The starting design is a 66-residue, three-helix minibinder that lies against a bony-vertebrate (Euteleostomi) EF-1-gamma C-terminal domain-containing protein. All structures and binding effects described here are computed, and none has been measured.

Target sequence: MGPYWARWSIWYAEYRYPEELTQTFMSCNLITGMFQRLDKLRKNAFASVILFGTNNASSISGVWVFRGQELAFTLCPDWQVDYESYAWRKLDPDSAECRALVKEYFSWEGDFQHVGKAFNQGKIFK

Starting binder sequence: PSPEEEDERFLRLLAELAKESPRLKRTLVDRFESMAEDGEEDGDGGLSASEILRLIRKVDEEMEQQ

Structure prediction before any mutation:
């Protein structure tokens, strides 16, 4: 079994509870804590997760690139909380939306019009 | 679409973005270099991180030769 059947997929993830993001340093810790729990995925995934906005007016969203067509979060109980904390949407690589999201999220440049808040900090899951 | 067609669409997207954004190209190269260190080359028989990396790097060469 080789990687030809492990097709790459791209996903957009939006943190479900932006109202709980009161301080930006805590929001950054929330992202890095997720990355630490997902450490075993680093061999088969990478992502850019961005904190937008300021204290009491923040959001978090990211673009994830996975080896495979399914999100692996359901395979490990320790990942379930992080999986459930975000709304996940699979992106079509041929779509203009996917192109814009991948470009903006991995370059940390762009308008981020879908967000409506200013870029604050990006973090790379590697 | 077949698995090969899905991989082709994925590669096309990455190649196009690498042409548009030097920052994005550097990020993609770094990410796939890290994944390629896992020993996926030779014997995998599929679309490996090393193959993606090679294609992304080749984009610049093709543009320079035009």
């Amino acid at each position: 079994m080789g990687p030809y059947w492990a097709r790459w997929s791209i996903w957009y993830a939006e943190y479900r509870y932006p109202e709980e993001l009161t301080q930006t340093f805590m929001s950054c810790n929330l992202i890095t804590g997720m990355f630490q729990r997902l450490d075993k995925l680093r061999k088969n995934a990478f992502a850019s997760v961005i904190l937008f906005g300021t204290n009491n007016a923040s959001s978090i969203s990211g673009v994830w690139v996975f080896r495979g067509q399914e999100l692996a979060f359901t395979l490990c109980p320790d990942w379930q909380v992080d999986y459930e904390s975000y709304a996940w949407r699979k992106l079509d690589p041929d779509s203009a939306e996917c192109r814009a999201l991948v470009k903006e999220y991995f370059s940390w440049e762009g308008d981020f019009q879908h967000v409506g808040k200013a870029f604050n900090q990006g973090k790379i899951f590697k | 679409p077949s698995p090969e067609e899905e991989d082709e669409r994925f590669l096309r997207l990455l190649a196009e973005l690498a042409k548009e954004s030097p920052r994005l190209k550097r990020t993609l190269v770094d990410r796939f270099e890290s994944m390629a260190e896992d020993g996926e080359e030779d014997g995998d028989g599929g679309l490996s991180a090393s193959e993606i990396l090679r294609l992304i790097r080749k984009v610049d060469e093709e543009m320079e030769q035009q």

On the binder's first helix, Phe10 rests on target Trp8, Ile10 and Val65, while binder Arg9, Glu16 and Glu20 form salt bridges along a patch of target Asp94, Arg99 and Lys103. The second helix lays Leu24, Leu28, Phe32 and Met35 across target Phe106, Phe46 and Trp8. The third reaches target Trp8 through Ile52.

Each candidate mutates the parent sequence, meaning the best binder design so far.

## Candidate 1: position 9

Arg9→His gives a poorer predicted binder. In helix 1, arginine forms a salt bridge with target Asp94, which a shorter, mostly neutral histidine is unlikely to keep. The variant has no reliable pose, however, so it is unclear whether that loss or the histidine itself matters.

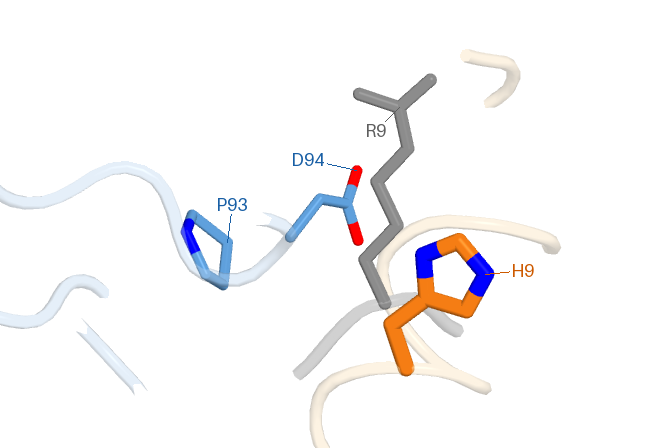
Arg9→His near target Pro93 and Asp94, with the old side chain gray, the new one orange and target residues blue. Here and below, any dashes link polar atoms that lie close in one sampled model; the text counts only contacts that most of the models share.

## Candidate 2: positions 3 and 46

With Pro3→Glu/Gly46→Met, the design is a poorer predicted binder. Pro3, early in helix 1, lies against target Arg7, and loop residue Gly46 grazes target Tyr4. The variant cannot be placed with confidence. Proline and glycine both have unusual backbone preferences, so either replacement could disturb the local shape.

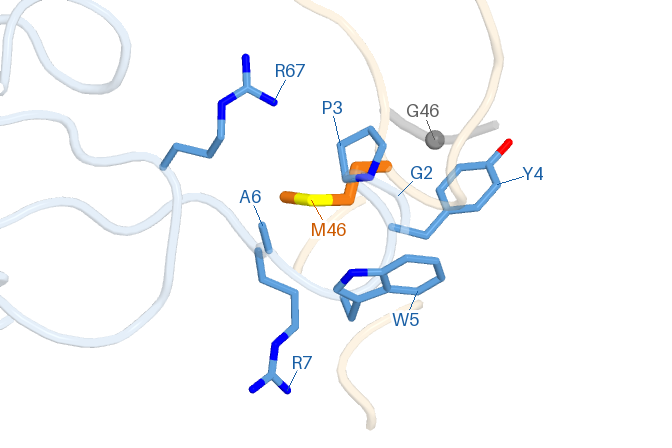
Gly46→Met, overlaid on the parent's pose, near target residues Gly2 through Arg7 and Arg67.

## Candidate 3: positions 12 and 47

Arg12→Lys/Leu47→Lys is a comparable predicted binder and is not kept. Position 12 in helix 1 gives up a faint contact with target Asp94, and loop position 47 brushes target Tyr4 instead of Trp8. Both are peripheral here, which may explain the tolerance.

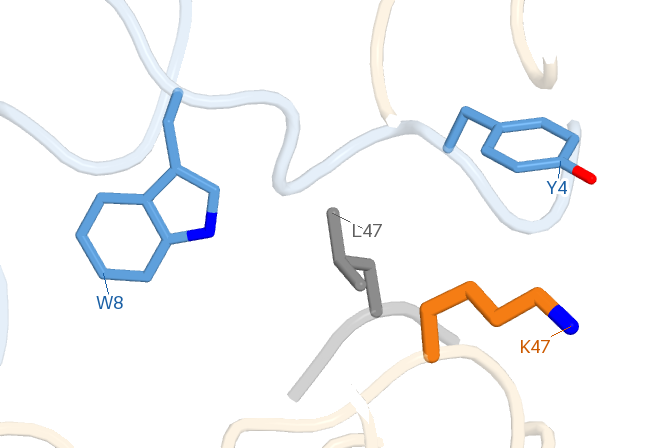
Leu47→Lys beside target Tyr4 and Trp8.

## Candidate 4: position 51

Glu51→Arg makes a better predicted binder, which becomes the parent sequence. Neither side chain at this helix 3 position holds a steady target contact, and binder Asp38 leaves target Lys43, so the contacts do not explain the gain. Reversing a charge may ease repulsion within this acidic binder.

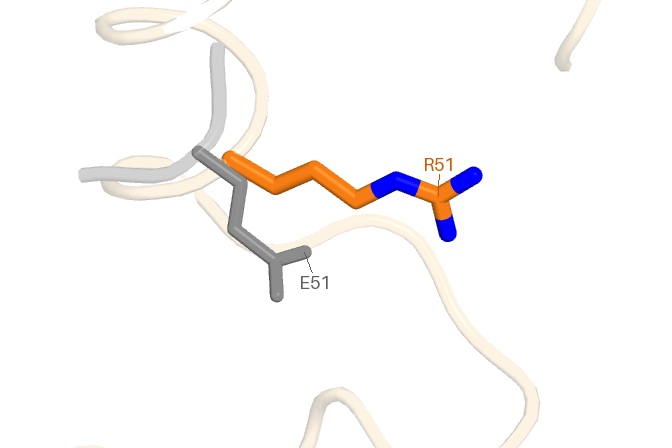
Glu51→Arg, with no target residue close enough to draw.

## Candidate 5: positions 13 and 16

Leu13→Tyr/Glu16→Gln, both in helix 1, yields a poorer predicted binder. Tyrosine keeps leucine's contacts with target Pro93 and Arg99, reaches target Trp5 and hydrogen-bonds to the Pro93 backbone. Glutamine loses the salt bridge to target Arg99. The pose also shifts, taking binder Phe32 and Met35 off target Trp8, and these losses plausibly outweigh the additions.

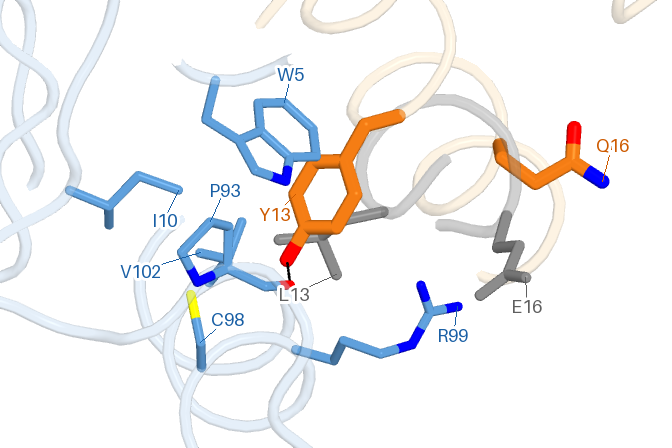
Leu13→Tyr/Glu16→Gln with target residues including Trp5, Pro93 and Arg99.

## Candidate 6: positions 6 and 20

Glu6→Arg/Glu20→Leu is a far poorer predicted binder. In the parent's helix 1, Glu6 skims target Gln69 and Glu20 pairs with target Lys103. The variant's placement is uncertain, but leucine cannot form that salt bridge, and arginine may be unwelcome near target Arg7. Either could contribute.

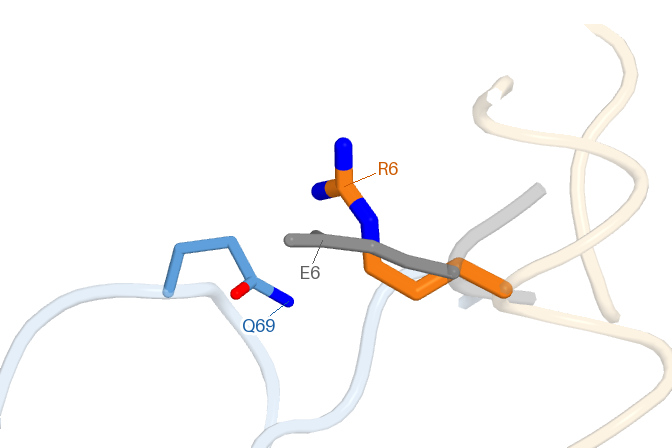
Glu6→Arg near target Gln69.

## Candidate 7: positions 7 and 52

A poorer predicted binder results from Asp7→Glu/Ile52→Val. Asp7 in helix 1 forms a salt bridge with target Arg7, and Ile52 in helix 3 meets target Trp8. No dependable pose emerges for the variant. Both mutations preserve chemistry while changing size, suggesting that reach matters at one site or both.

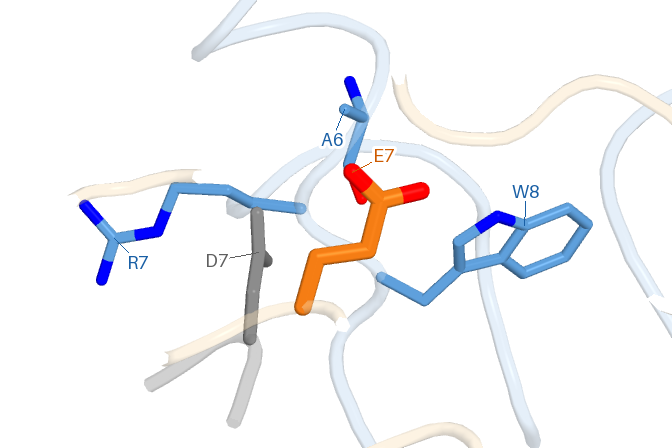
Asp7→Glu beside target Ala6, Arg7 and Trp8.

## Candidate 8: positions 16 and 42

Glu16→Tyr/Asp42→Gln produces a much poorer predicted binder. Glu16 pairs with target Arg99, whereas Asp42 sits in a loop with no lasting target contact. Losing the salt bridge is the likelier cause and would fit candidate 5, although the new pose is unresolved and neither candidate changes Glu16 alone.

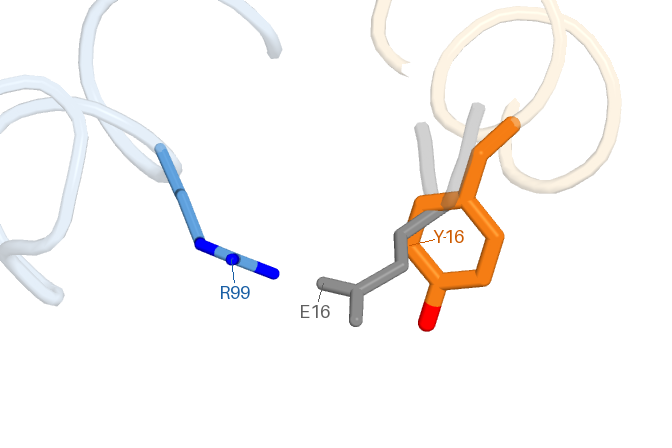
Glu16→Tyr next to target Arg99.

## Candidate 9: positions 10 and 52

Carrying Phe10→Trp/Ile52→Val, the design is a far poorer predicted binder. Both original side chains lean on target Trp8, and Phe10 also fits against target Ile10 and Val65. Tryptophan may be too bulky there. The drop exceeds that of candidate 7, which shares Val52, but without a trustworthy pose crowding remains a guess.

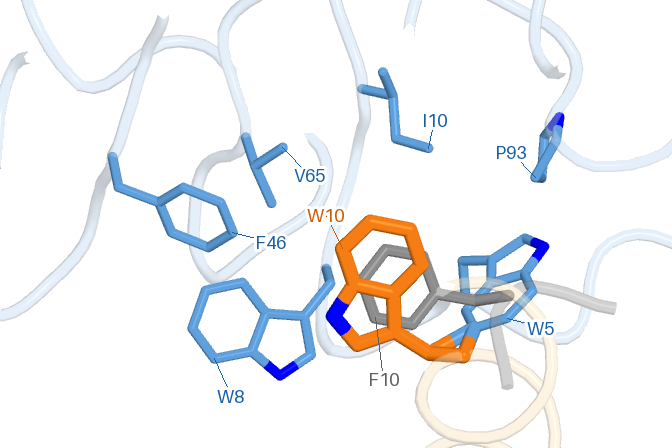
Phe10→Trp among target residues including Trp8, Ile10 and Val65.

## Candidate 10: position 32

Phe32→His alone makes a far poorer predicted binder. This helix 2 phenylalanine lies against the rings of target Trp8 and Phe46. Histidine is smaller and more polar, so it probably suits that hydrophobic surface badly, and the variant has no well-defined binding position.

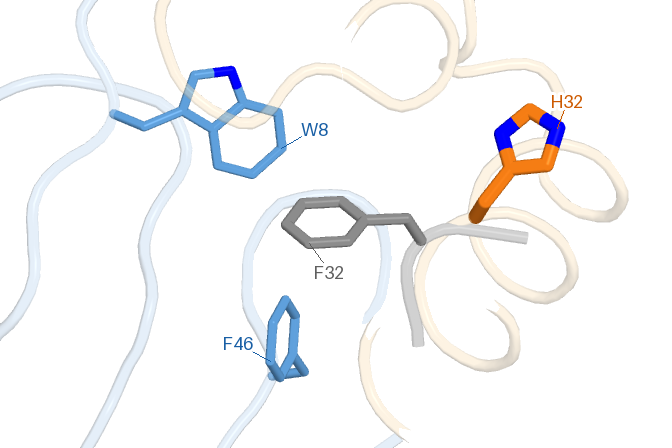
Phe32→His, overlaid on the parent's pose, with target Trp8 and Phe46.

## Candidate 11: positions 10 and 35

Phe10→Leu/Met35→Val is a poorer predicted binder. Leucine retains target Trp8 and Ile10 but misses Val65. In helix 2, methionine spans target Trp8, Asn44, Ala45 and Phe46, while valine holds none of them steadily. Binder Ile52 also loses target Trp8. Together, the shorter side chains appear to leave this patch underfilled.

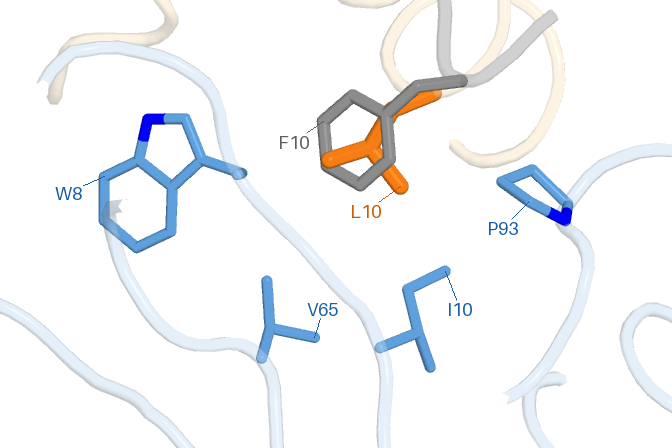
Phe10→Leu with target Trp8, Ile10, Val65 and Pro93.

## Candidate 12: positions 31 and 38

Arg31→Gly/Asp38→Glu gives a better predicted binder, and both mutations carry forward. Arg31 in helix 2 touches target Phe46, Ile124 and Lys126, bringing two positive charges close together. Glycine only grazes target Phe46, and loop position 38 has no steady contact before or after.

Binder Thr27 gains a hydrogen bond to the backbone of target Phe106, against which binder Leu28 now rests, although binder Arg23 loses its salt bridge to target Glu109. Less repulsion and a closer fit may outweigh glycine's usual cost in a helix, but neither mutation is tested separately.

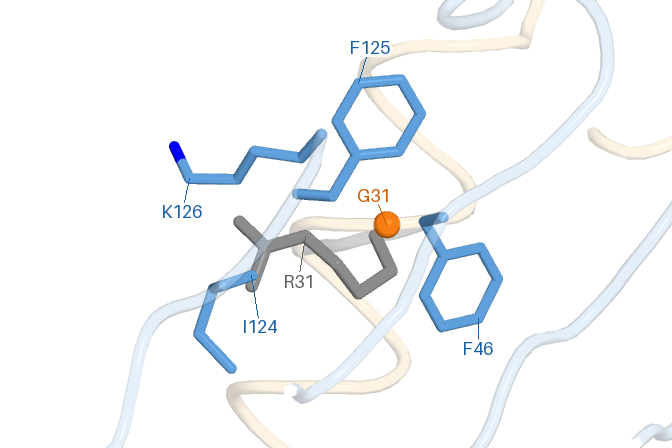
Arg31→Gly near target Phe46, Ile124, Phe125 and Lys126.

## Candidate 13: positions 9 and 13

Arg9→Ser/Leu13→Phe leaves a similar predicted binder, so the parent sequence stays. Serine gives up the salt bridge to target Asp94, while phenylalanine keeps target Arg99 and trades target Pro93 for Ile10. Either the new packing compensates, or that salt bridge matters less than candidate 1 suggests.

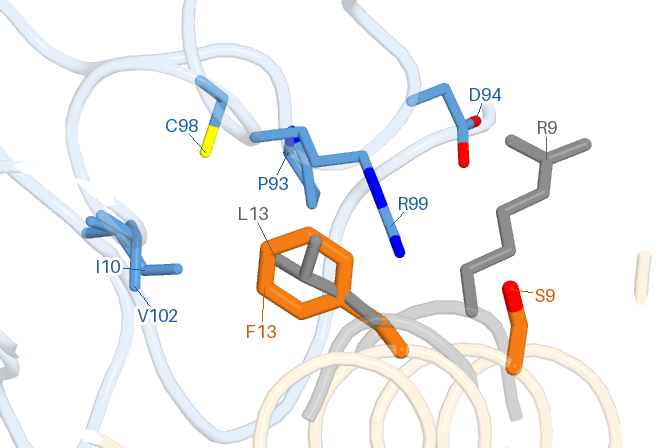
Arg9→Ser/Leu13→Phe with target residues including Ile10, Pro93, Asp94 and Arg99.

## Candidate 14: positions 24 and 55

Leu24→Val/Leu55→Val is a better predicted binder and takes over as the parent sequence. In helix 2, Val24 meets target Lys103, Phe106 and Ser107 just as leucine does, while position 55 in helix 3 stays off the interface. Salt bridges appear from binder Glu6 to target Arg7 and from binder Arg23 to target Glu109. Either smaller side chain might let the helices settle more favorably.

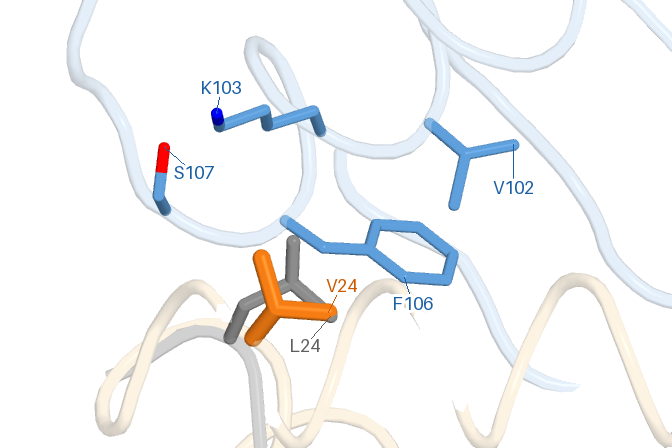
Leu24→Val against target Val102, Lys103, Phe106 and Ser107.

## Candidate 15: positions 24 and 28

A far poorer predicted binder comes from Val24→Leu/Leu28→Arg. Val24 sits by target Phe106, and Leu28, a helical turn away, touches both target Phe46 and Phe106. The variant cannot be positioned reliably. Since earlier parents accommodate Leu24, the stronger suspect is the charge that arginine brings to this hydrophobic contact.

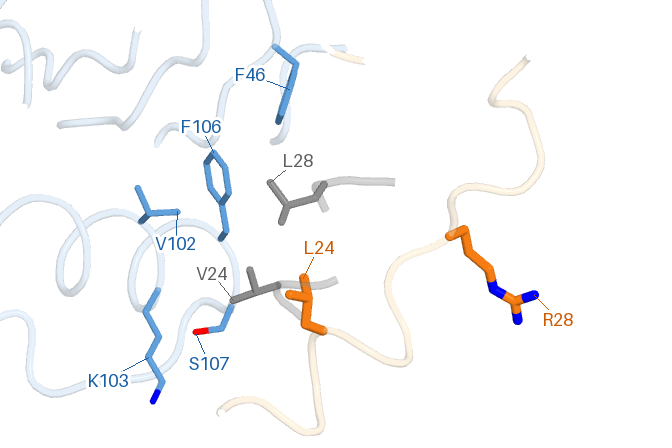
Val24→Leu/Leu28→Arg, overlaid on the parent's pose, with target residues including Phe46 and Phe106.

## Candidate 16: position 24

Val24→Tyr makes the design a much poorer predicted binder. Tyrosine keeps valine's partners and adds target Val102, but binder Leu28 loses its packing against target Phe106, as does binder Arg23 against target Glu109. The large ring probably props its neighbors away from the surface.

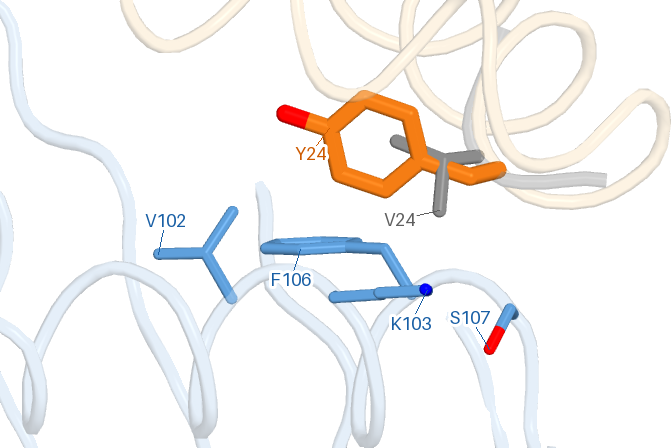
Val24→Tyr against target Val102, Lys103, Phe106 and Ser107.

## Candidate 17: position 6

Glu6→His is about as good a predicted binder as the parent and is not adopted. Histidine replaces the salt bridge to target Arg7 with packing, and hydrogen-bonds to target Gln69 and the backbone of target Trp8. The exchange seems roughly even.

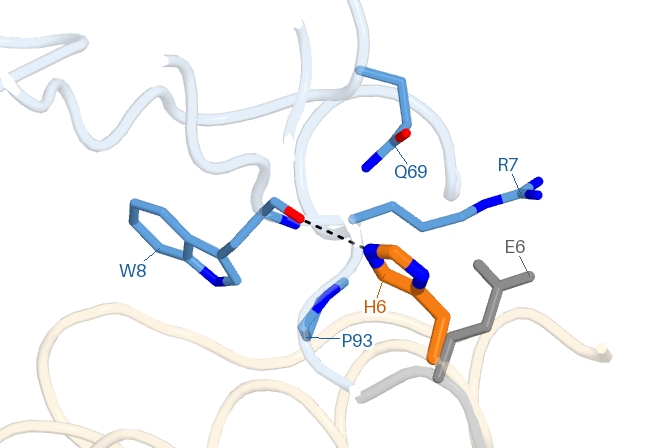
Glu6→His with target Arg7, Trp8, Gln69 and Pro93.

## Candidate 18: position 17

Leu17→Ala gives an essentially unchanged predicted binder, and the parent keeps leucine. That helix 1 side chain rests on target Val102 and Lys103, whereas alanine scarcely reaches the former. Binder Leu13 picks up target Cys98, which may offset the loss.

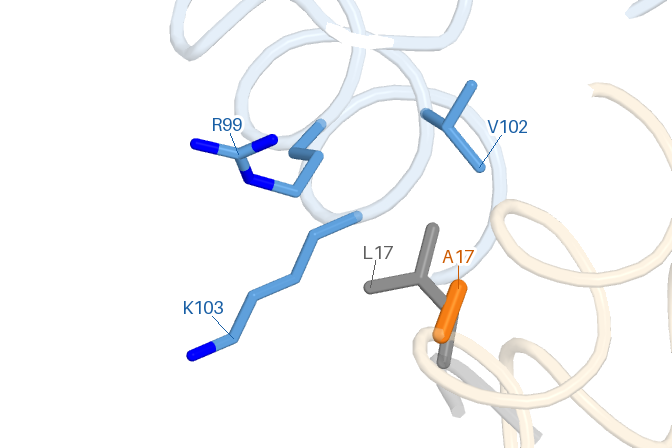
Leu17→Ala near target Arg99, Val102 and Lys103.

## Candidate 19: positions 7 and 27

With Asp7→His/Thr27→Arg, the design is a comparable predicted binder, and neither mutation is retained. Position 7 loses faint contacts with target Ala6 and Arg7. In helix 2, arginine preserves threonine's hydrogen bond to the target Phe106 backbone and extends to target Trp108 and Ile124. Losses elsewhere, including the salt bridge from binder Asp30 to target Lys126, may cancel that gain.

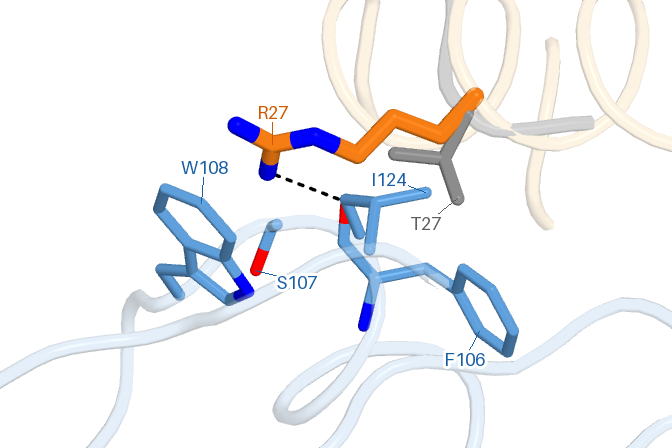
Thr27→Arg beside target Phe106, Ser107, Trp108 and Ile124.

## The resulting design

Candidate 14 is the best design overall and a far better predicted binder than the start, with a confidently modelled interface. It carries Leu24→Val/Arg31→Gly/Asp38→Glu/Glu51→Arg/Leu55→Val.

Final binder sequence: PSPEEEDERFLRLLAELAKESPRVKRTLVDGFESMAEEGEEDGDGGLSASRILRVIRKVDEEMEQQ

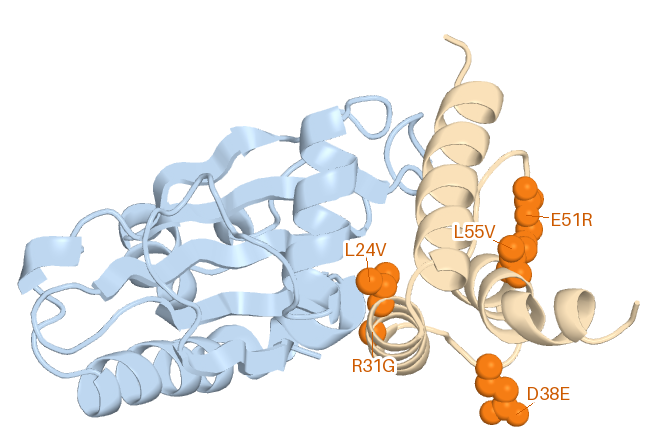
The final complex, with the target pale blue, the binder pale orange and side chains that differ from the start as orange spheres.

## What the target wants

The predictions favor closely sized hydrophobic side chains over target Trp8, Ile10, Phe46 and Phe106. On the binder, the clearest cases are phenylalanine at 32 and a compact residue such as valine at 24. Paired mutations also support Phe10, Leu28, Met35 and Ile52, with less certainty about each.

Around this core, they favor complementary charges, especially binder Glu16 and Glu20 opposite target Arg99 and Lys103, and probably no positive charge at binder position 31 beside target Lys126. Binder position 6 accepts glutamate or histidine, and 17 accepts leucine or alanine. Arginine at 51 improves predicted binding without any steady target contact.

The modelled results argue against a bulky ring at binder position 24, histidine at 9 or 32 and, more tentatively, a charge at 28 or a change of size at 10. They also caution against gaining contacts at one position while pulling its neighbors off the target's aromatic surface.